# Mutating a minibinder against RegX3

The target is the sensory transduction protein RegX3 from Micrococcales, the response regulator of a bacterial two-component signalling system. The sequence used here may cover just one domain.

Target sequence: MDGGVTVDLSRKRVVLDGETAPLTYKEFELLQYLVLREGRTIERSELIGSLWSATDEDDVPNERTIDVHVRRLRSKLGRYEEIVRTVRGAGYRFDRHADVSVHHASTQSPDLF

Starting binder, 64 residues long: SMNEEEDRKLAIEILEDAVRRLERHGASPEDIQRLYNIRNAYADIDPDVMMEMILMVLDEILPQ

Modelled complex:
Amino acid sequence: MDGGVTVDLSRKRVVLDGETAPLTYKEFELLQYLVLREGRTIERSELIGSLWSATDEDDVPNERTIDVHVRRLRSKLGRYEEIVRTVRGAGYRFDRHADVSVHHASTQSPDLF
Amino acid sequence: SMNEEEDRKLAIEILEDAVRRLERHGASPEDIQRLYNIRNAYADIDPDVMMEMILMVLDEILPQ
Repeated sequence: MDGGVTVDLSRKRVVLDGETAPLTYKEFELLQYLVLREGRTIERSELIGSLWSATDEDDVPNERTIDVHVRRLRSKLGRYEEIVRTVRGAGYRFDRHADVSVHHASTQSPDLF
Repeated sequence: SMNEEEDRKLAIEILEDAVRRLERHGASPEDIQRLYNIRNAYADIDPDVMMEMILMVLDEILPQ
């Protein structure tokens, strides 16, 4: 159970090679949004709107703020950074990798995948 | 490198946006000056650090 990436949607955690990754709230939300839309290229404006959905429109950050959060997320993913892909001119996408498991709501155990 | 110039341009955009957000929040001139001090210290040397530090200041001051 010490190899690969587990994205645990129930615990709001990412485990890399058996160790919990130190993602911030926004970094996890960014990854979750992409994971749930596997293979879809998501525009920066869509990511901003989702991650700051409860924020007054005038106080929402510039959409390029997504680039900074993606950079920080990918740094924390380490050797698994490629699961978050940049699509030049279009946005970002989650690419499924054989070593990635996604765990959903009814249990918090990684052995269900 | 080419990536450093792109990173510095992004860092400046993030700075400008951060200043706007702090101004709308009513942040003190001292808090806004913290952002410019970060630029002065890191923009040419390490734009990635610049961007992270700006976001940390925003997290401290702005409501989530």

The site centres on a target helix carrying R64, T65, V68, H69, R71 and R72, where a hydrophobic valine sits among polar and positively charged neighbours. Just before it come the acidic D58 and D59 and a loop containing V60, P61 and N62. The starting binder meets this surface with its first and third helices.

All structures and binding outcomes here are computer predictions, with none measured in the lab. Each mutant is made from, and compared with, the best design so far, called the parent sequence. Mutations always refer to the binder.

1. The first mutation is M51Y, in helix 3, and the predicted hold on the target is looser. In the parent sequence, M51 rests against the target's V68. With tyrosine there, the binder cannot be placed on the target with confidence. Methionine is slim and flexible, so a rigid ring with a polar tip may fit this spot poorly.

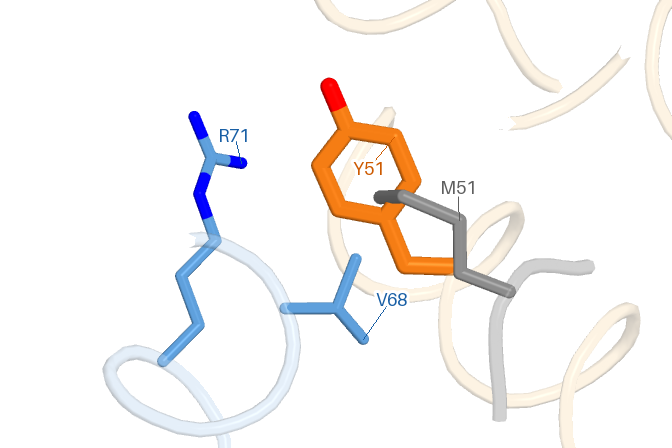
M51Y beside target V68 and R71, with the old side chain in gray, the new one in orange and target residues in blue. Each close-up shows one of several predicted models, with close polar atoms joined by dashes; some don't hold up in repeat predictions, and the text doesn't count them.

2. The double mutant D17I and R21M, both in helix 1, is predicted to bind less strongly. The binder's D17 lies against target P61 and N62 and hydrogen-bonds to the N62 backbone, while its R21 also touches P61. The mutant has no reliable bound arrangement. Isoleucine's side chain cannot make that hydrogen bond, though either mutation could be responsible.

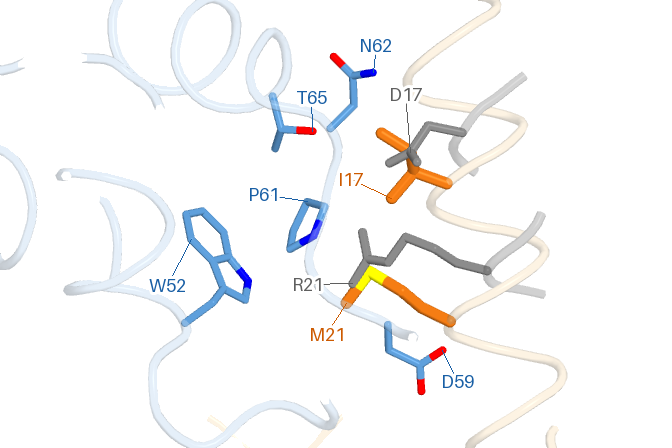
D17I and R21M with target W52, D59, P61, N62 and T65.

3. In the D17Q mutant, the modelled bond with the target is weaker than in the parent sequence. Glutamine can form hydrogen bonds, yet the binder's placement becomes uncertain. The new side chain is longer and uncharged, which suggests that the backbone of the target's N62 is better served by aspartate's short reach, its negative charge, or both.

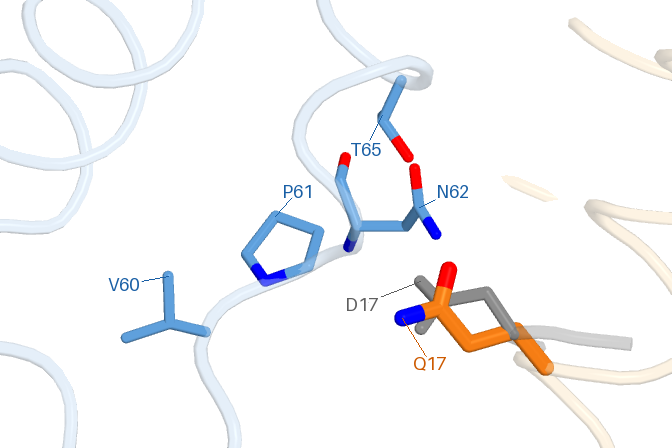
D17Q with target V60, P61, N62 and T65.

4. Predicted binding strength for D7L, in helix 1, is far higher than for the parent sequence. The binder's D7 forms a salt bridge with the target's R71, and leucine instead nestles against that same arginine. An exposed salt bridge often yields little, because water competes for both charges, whereas arginine's long side chain offers surface that a leucine can cover. That may explain the gain. D7L is carried forward.

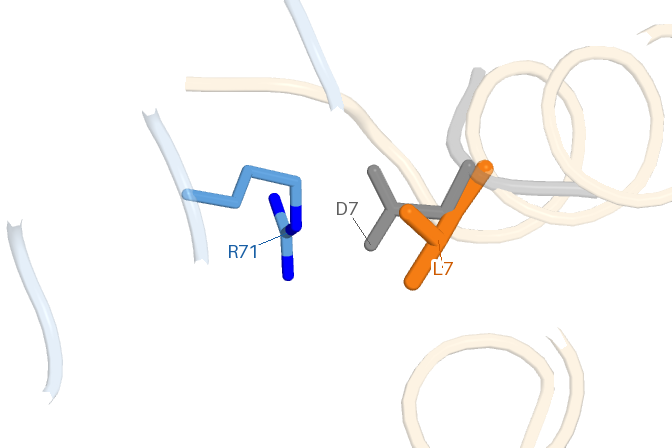
D7L next to target R71.

5. With R20Q and Q64K in place, computed binding is much weaker than for the parent sequence. R20, in binder helix 1, hydrogen-bonds to the backbone of target D58 and V60. Glutamine makes no lasting contact, and the binder's R24 also stops resting against D58. Binder position 64 merely goes from grazing target Y25 and K26 to grazing target T55, so R20Q seems the likelier cause.

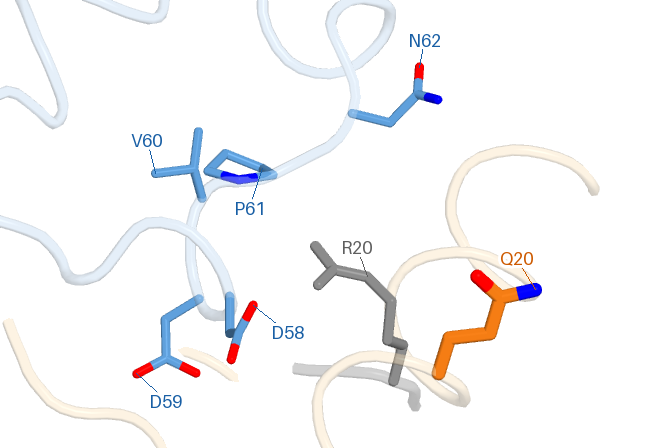
R20Q with the target stretch from D58 to N62.

6. Next come L7Q and E13G, both in helix 1, and the predicted hold is much looser. In the parent sequence, L7 leans on target R71 and E13 forms a salt bridge with target R64. No dependable complex emerges for the mutant. Glutamine makes position 7 polar, while glycine removes a charge and tends to destabilise helices, but these effects cannot be separated here.

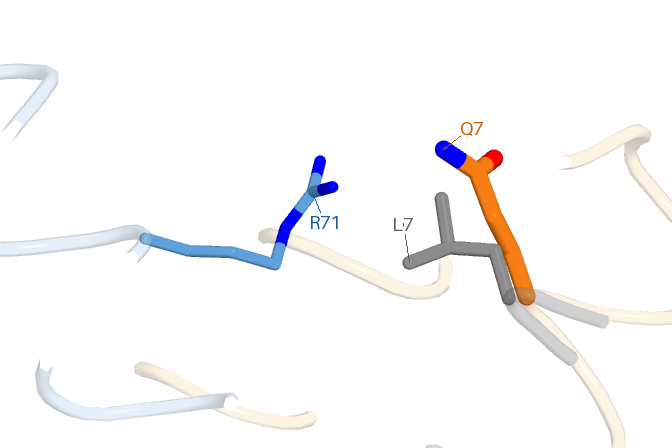
L7Q near target R71, with the mutant overlaid on the earlier design's pose.

7. The mutant carrying L10R and E52Q is expected to bind far less strongly. L10, in binder helix 1, sits against target R64 and V68, and E52, in binder helix 3, touches target R72 and pairs with its charge. Where the mutant would sit is unclear. Both mutations make the binder more positive opposite an arginine-rich helix, and L10R also removes a hydrophobic partner for V68, so either could hurt.

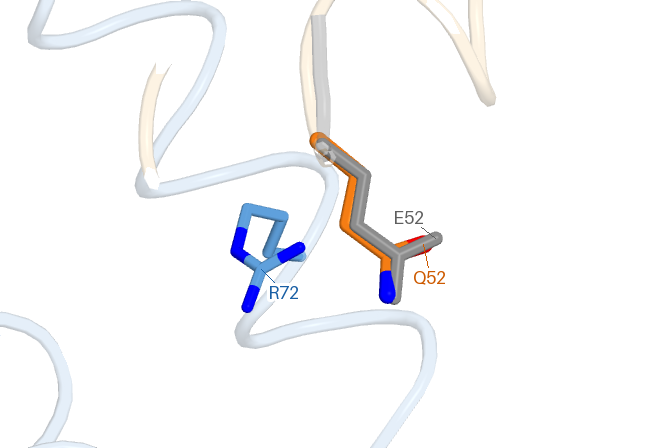
E52Q near target R72, with the mutant overlaid on the earlier design's pose.

8. In the mutant with P29A and M56R, the modelled bond with the target is stronger than in the parent sequence. Neither position 29 in helix 2 nor position 56 in helix 3 keeps contact with the target, before or after, so contacts do not explain the gain. Replacing proline with helix-friendly alanine might steady the fold, or the arginine might help indirectly. Both mutations join D7L in the parent sequence.

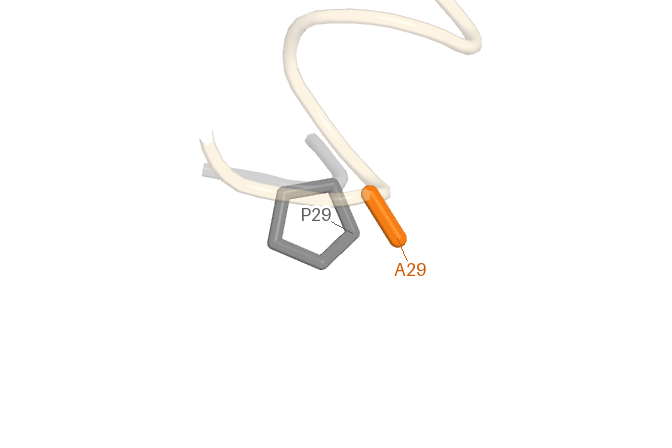
P29A, with no target residue near enough to be drawn.

9. Computed binding strength for K9A with D17Q is far lower than for the parent sequence. K9, in binder helix 1, has no regular partner on the target, whereas D17 holds the target's loop at P61 and N62. The mutant cannot be positioned reliably. Since D17Q was harmful alone in mutant 3, it is the main suspect.

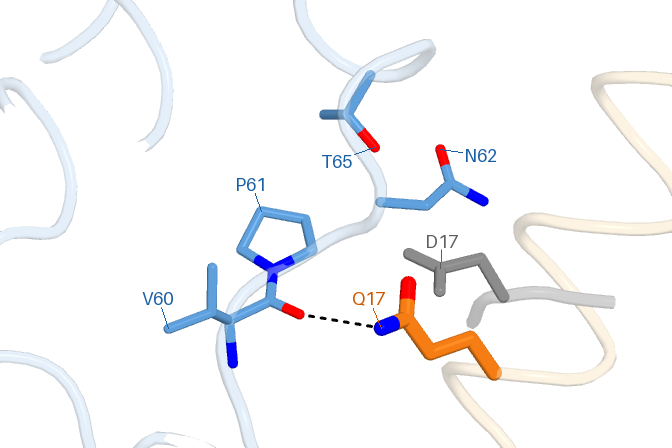
D17Q beside target V60, P61, N62 and T65.

10. With only D17Q in place, predicted binding is much weaker than for the current parent sequence. Once more, replacing the aspartate that bonds to the backbone of target N62 leaves no trustworthy complex. D17Q therefore needs no help from K9A to do damage, and the mutations gained since mutant 3 do not compensate for it.

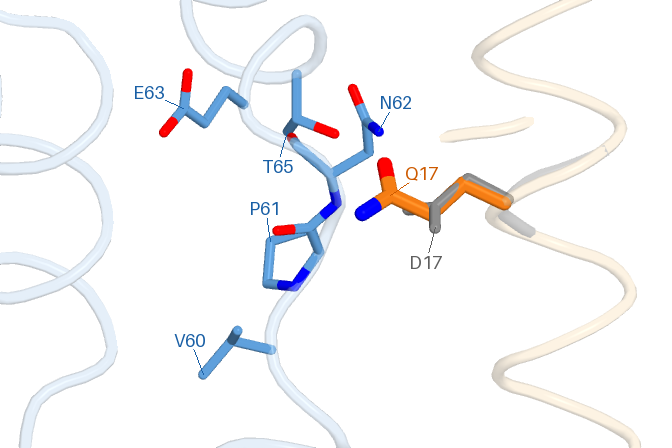
D17Q overlaid on the earlier design's pose, with target V60, P61, N62, E63 and T65.

11. The mutation is L55F, in helix 3, and the modelled hold on the target is much looser. The binder's L55 fits against target V68, H69 and R72. Phenylalanine keeps those neighbours and also reaches T65, so touching more of the target is no guarantee of improvement. The contacts alone do not explain the loss, but the larger, flatter ring may disturb how the helices fit together.

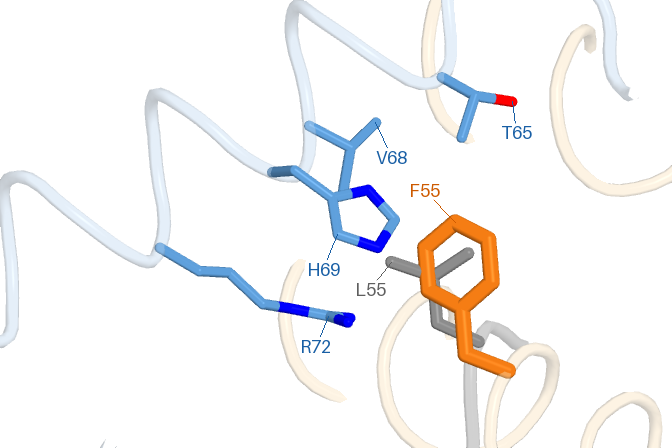
L55F among target T65, V68, H69 and R72.

12. The M51Y mutant, now made from the current parent sequence, is predicted to bind far less strongly. As in mutant 1, exchanging the methionine that touches target V68 leaves the binder without a convincing placement. The same response in both backgrounds suggests a local problem with tyrosine's size or polarity.

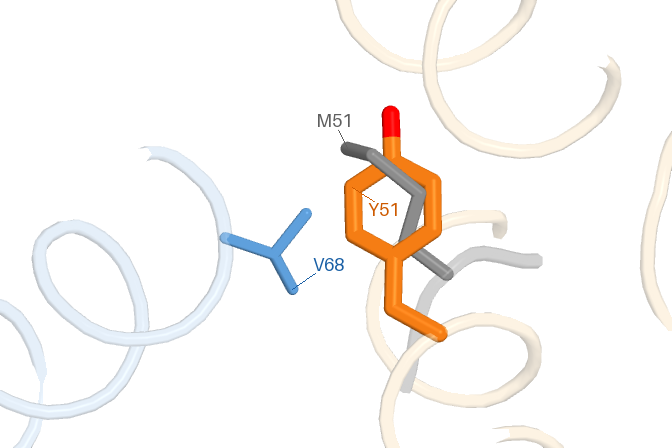
M51Y next to target V68.

13. When M51Y and L55F are combined, the computed bond with the target is much weaker than in the parent sequence. This time a bound arrangement does emerge. The binder's Y51 touches target V68, and its F55 meets T65, V68 and H69 but lacks leucine's contact with R72. The backbone of binder D48 gains a hydrogen bond to R72. The rings can apparently be accommodated, but neither rescues the other.

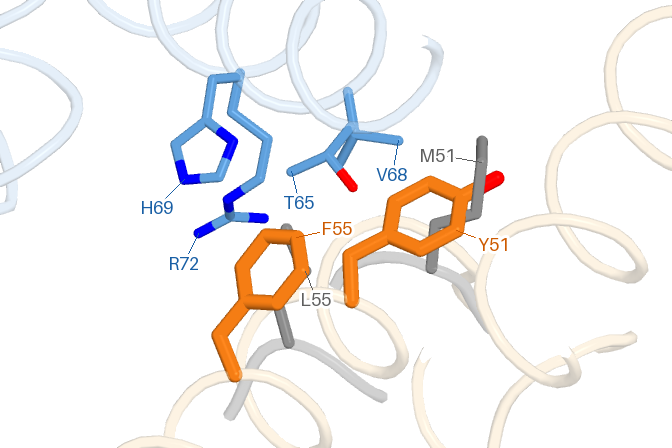
L55F and M51Y with target T65, V68, H69 and R72.

14. Predicted binding strength for R20M is far lower than for the parent sequence. Methionine offers much of arginine's length, but its side chain cannot donate hydrogen bonds to the backbone of target D58 and V60, and it finds no stable contact. The binder's R24 also loses its salt bridge with target D59, suggesting that R20 helps hold this whole stretch in position.

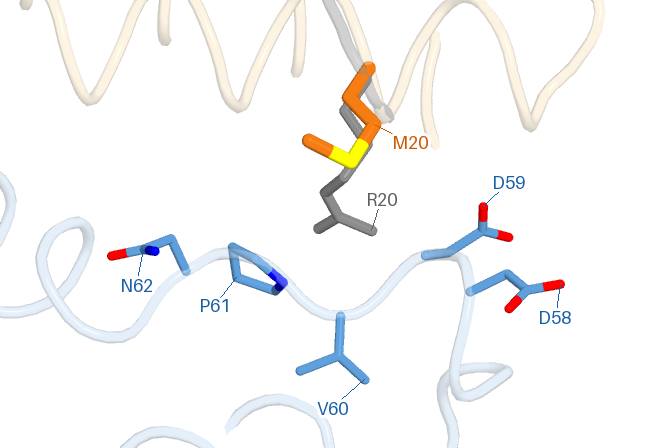
R20M with target D58, D59, V60, P61 and N62.

15. With D17Q and M50A in place, binding is expected to be much weaker than for the parent sequence. M50, in binder helix 3, has no persistent contact with the target, while D17 bonds to the target's loop. The mutant's position on the target is uncertain. D17Q alone is enough to produce such a result, so little can be learned about M50A.

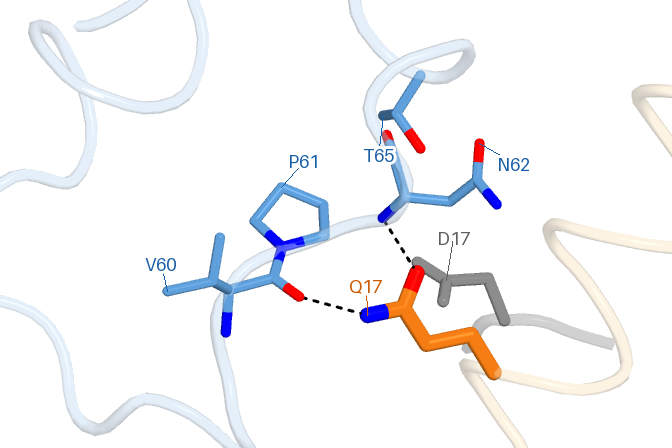
D17Q alongside target V60, P61, N62 and T65.

16. Here D17Q is paired with L55F, and the predicted hold is much looser. This alters both the aspartate facing target P61 and N62 and the leucine facing target V68, H69 and R72, and no credible complex results. Each mutation is harmful alone, and there is no sign that one offsets the other.

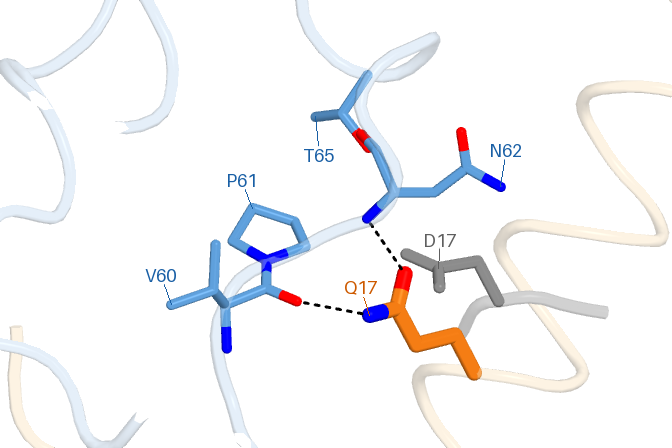
D17Q near target V60, P61, N62 and T65.

17. The mutant with L7I and R24E, both in helix 1, is computed to bind far less strongly. Isoleucine still contacts target R71. The binder's R24, however, rests against target D58, hydrogen-bonds to its backbone and forms a salt bridge with D59, whereas glutamate puts a negative charge beside D58. A new hydrogen bond from binder Q64 to target W52 does not make up the difference. Charge reversal is the likelier cause, though L7I is not tested alone.

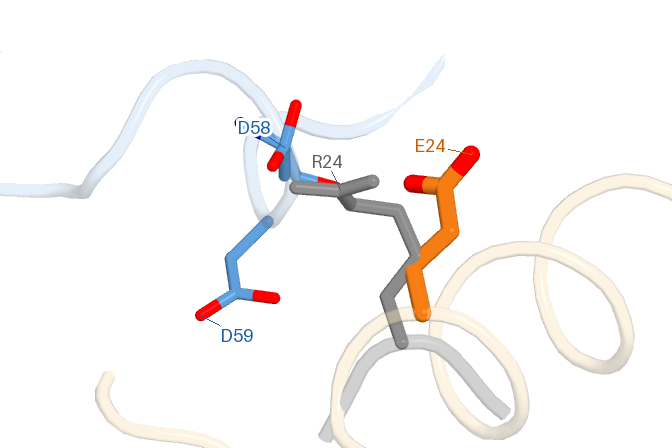
R24E opposite target D58 and D59.

18. In the R20N mutant, the modelled bond with the target is much weaker than in the parent sequence. The hydrogen bonds to the backbone of target D58 and V60 disappear, and binder R24 again loses its salt bridge with D59. Asparagine, glutamine and methionine all fail to stay in contact here, which suggests that the position needs arginine's long reach together with its charged, hydrogen-bonding tip.

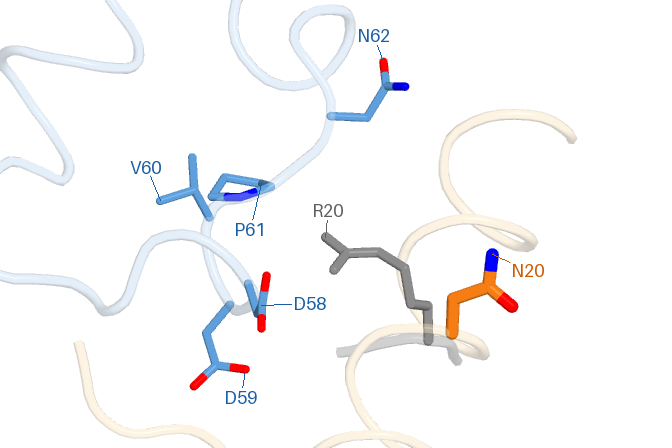
R20N with the target stretch from D58 to N62.

19. Predicted binding strength for D44Y, in helix 2, is about level with the parent sequence. Neither aspartate nor tyrosine engages the target in a sustained way, which probably explains why so large a chemical change matters so little. The mutation is not kept.

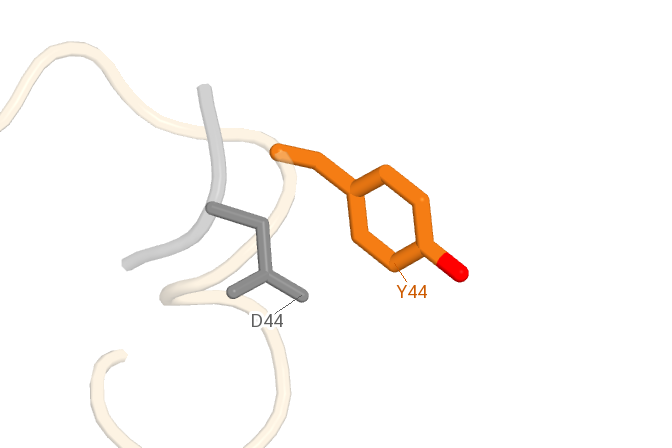
D44Y, with the earlier binder overlaid on the new pose and no target residue near enough to be drawn.

The best design overall carries D7L, P29A and M56R. It is predicted to bind far more strongly than the starting binder, and its interface is modelled with confidence.

Final sequence: SMNEEELRKLAIEILEDAVRRLERHGASAEDIQRLYNIRNAYADIDPDVMMEMILRVLDEILPQ

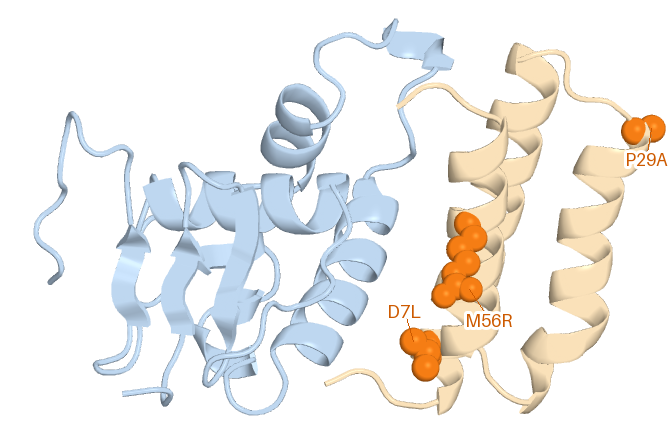
The whole final complex, with the target in pale blue, the binder in pale orange and the side chains that differ from the start as orange spheres.

Along the target helix, the predictions favor nonaromatic hydrophobic side chains. The binder's L10, I14, M51 and L55 gather around target V68, and leucine at binder position 7 suits target R71 far better than aspartate does. Binder E13 and D48 flank this patch with salt bridges to target R64 and R71, although neither is tested alone.

At the target's loop and acidic patch, the predictions favor precise polar contacts. They call for aspartate at binder position 17 to meet the N62 backbone, arginine at 20 to reach the backbone of D58 and V60, and probably arginine at 24 to face D58 and D59. The binder's R21 adds contact with target P61 and a hydrogen bond to the D59 backbone. Away from the interface, binder A29 and R56 are favored as a pair.

The changes to avoid, according to these predictions, are tyrosine at binder position 51, phenylalanine at 55, glutamine at 17, shorter neutral residues at 20 and probably a negative charge at 24.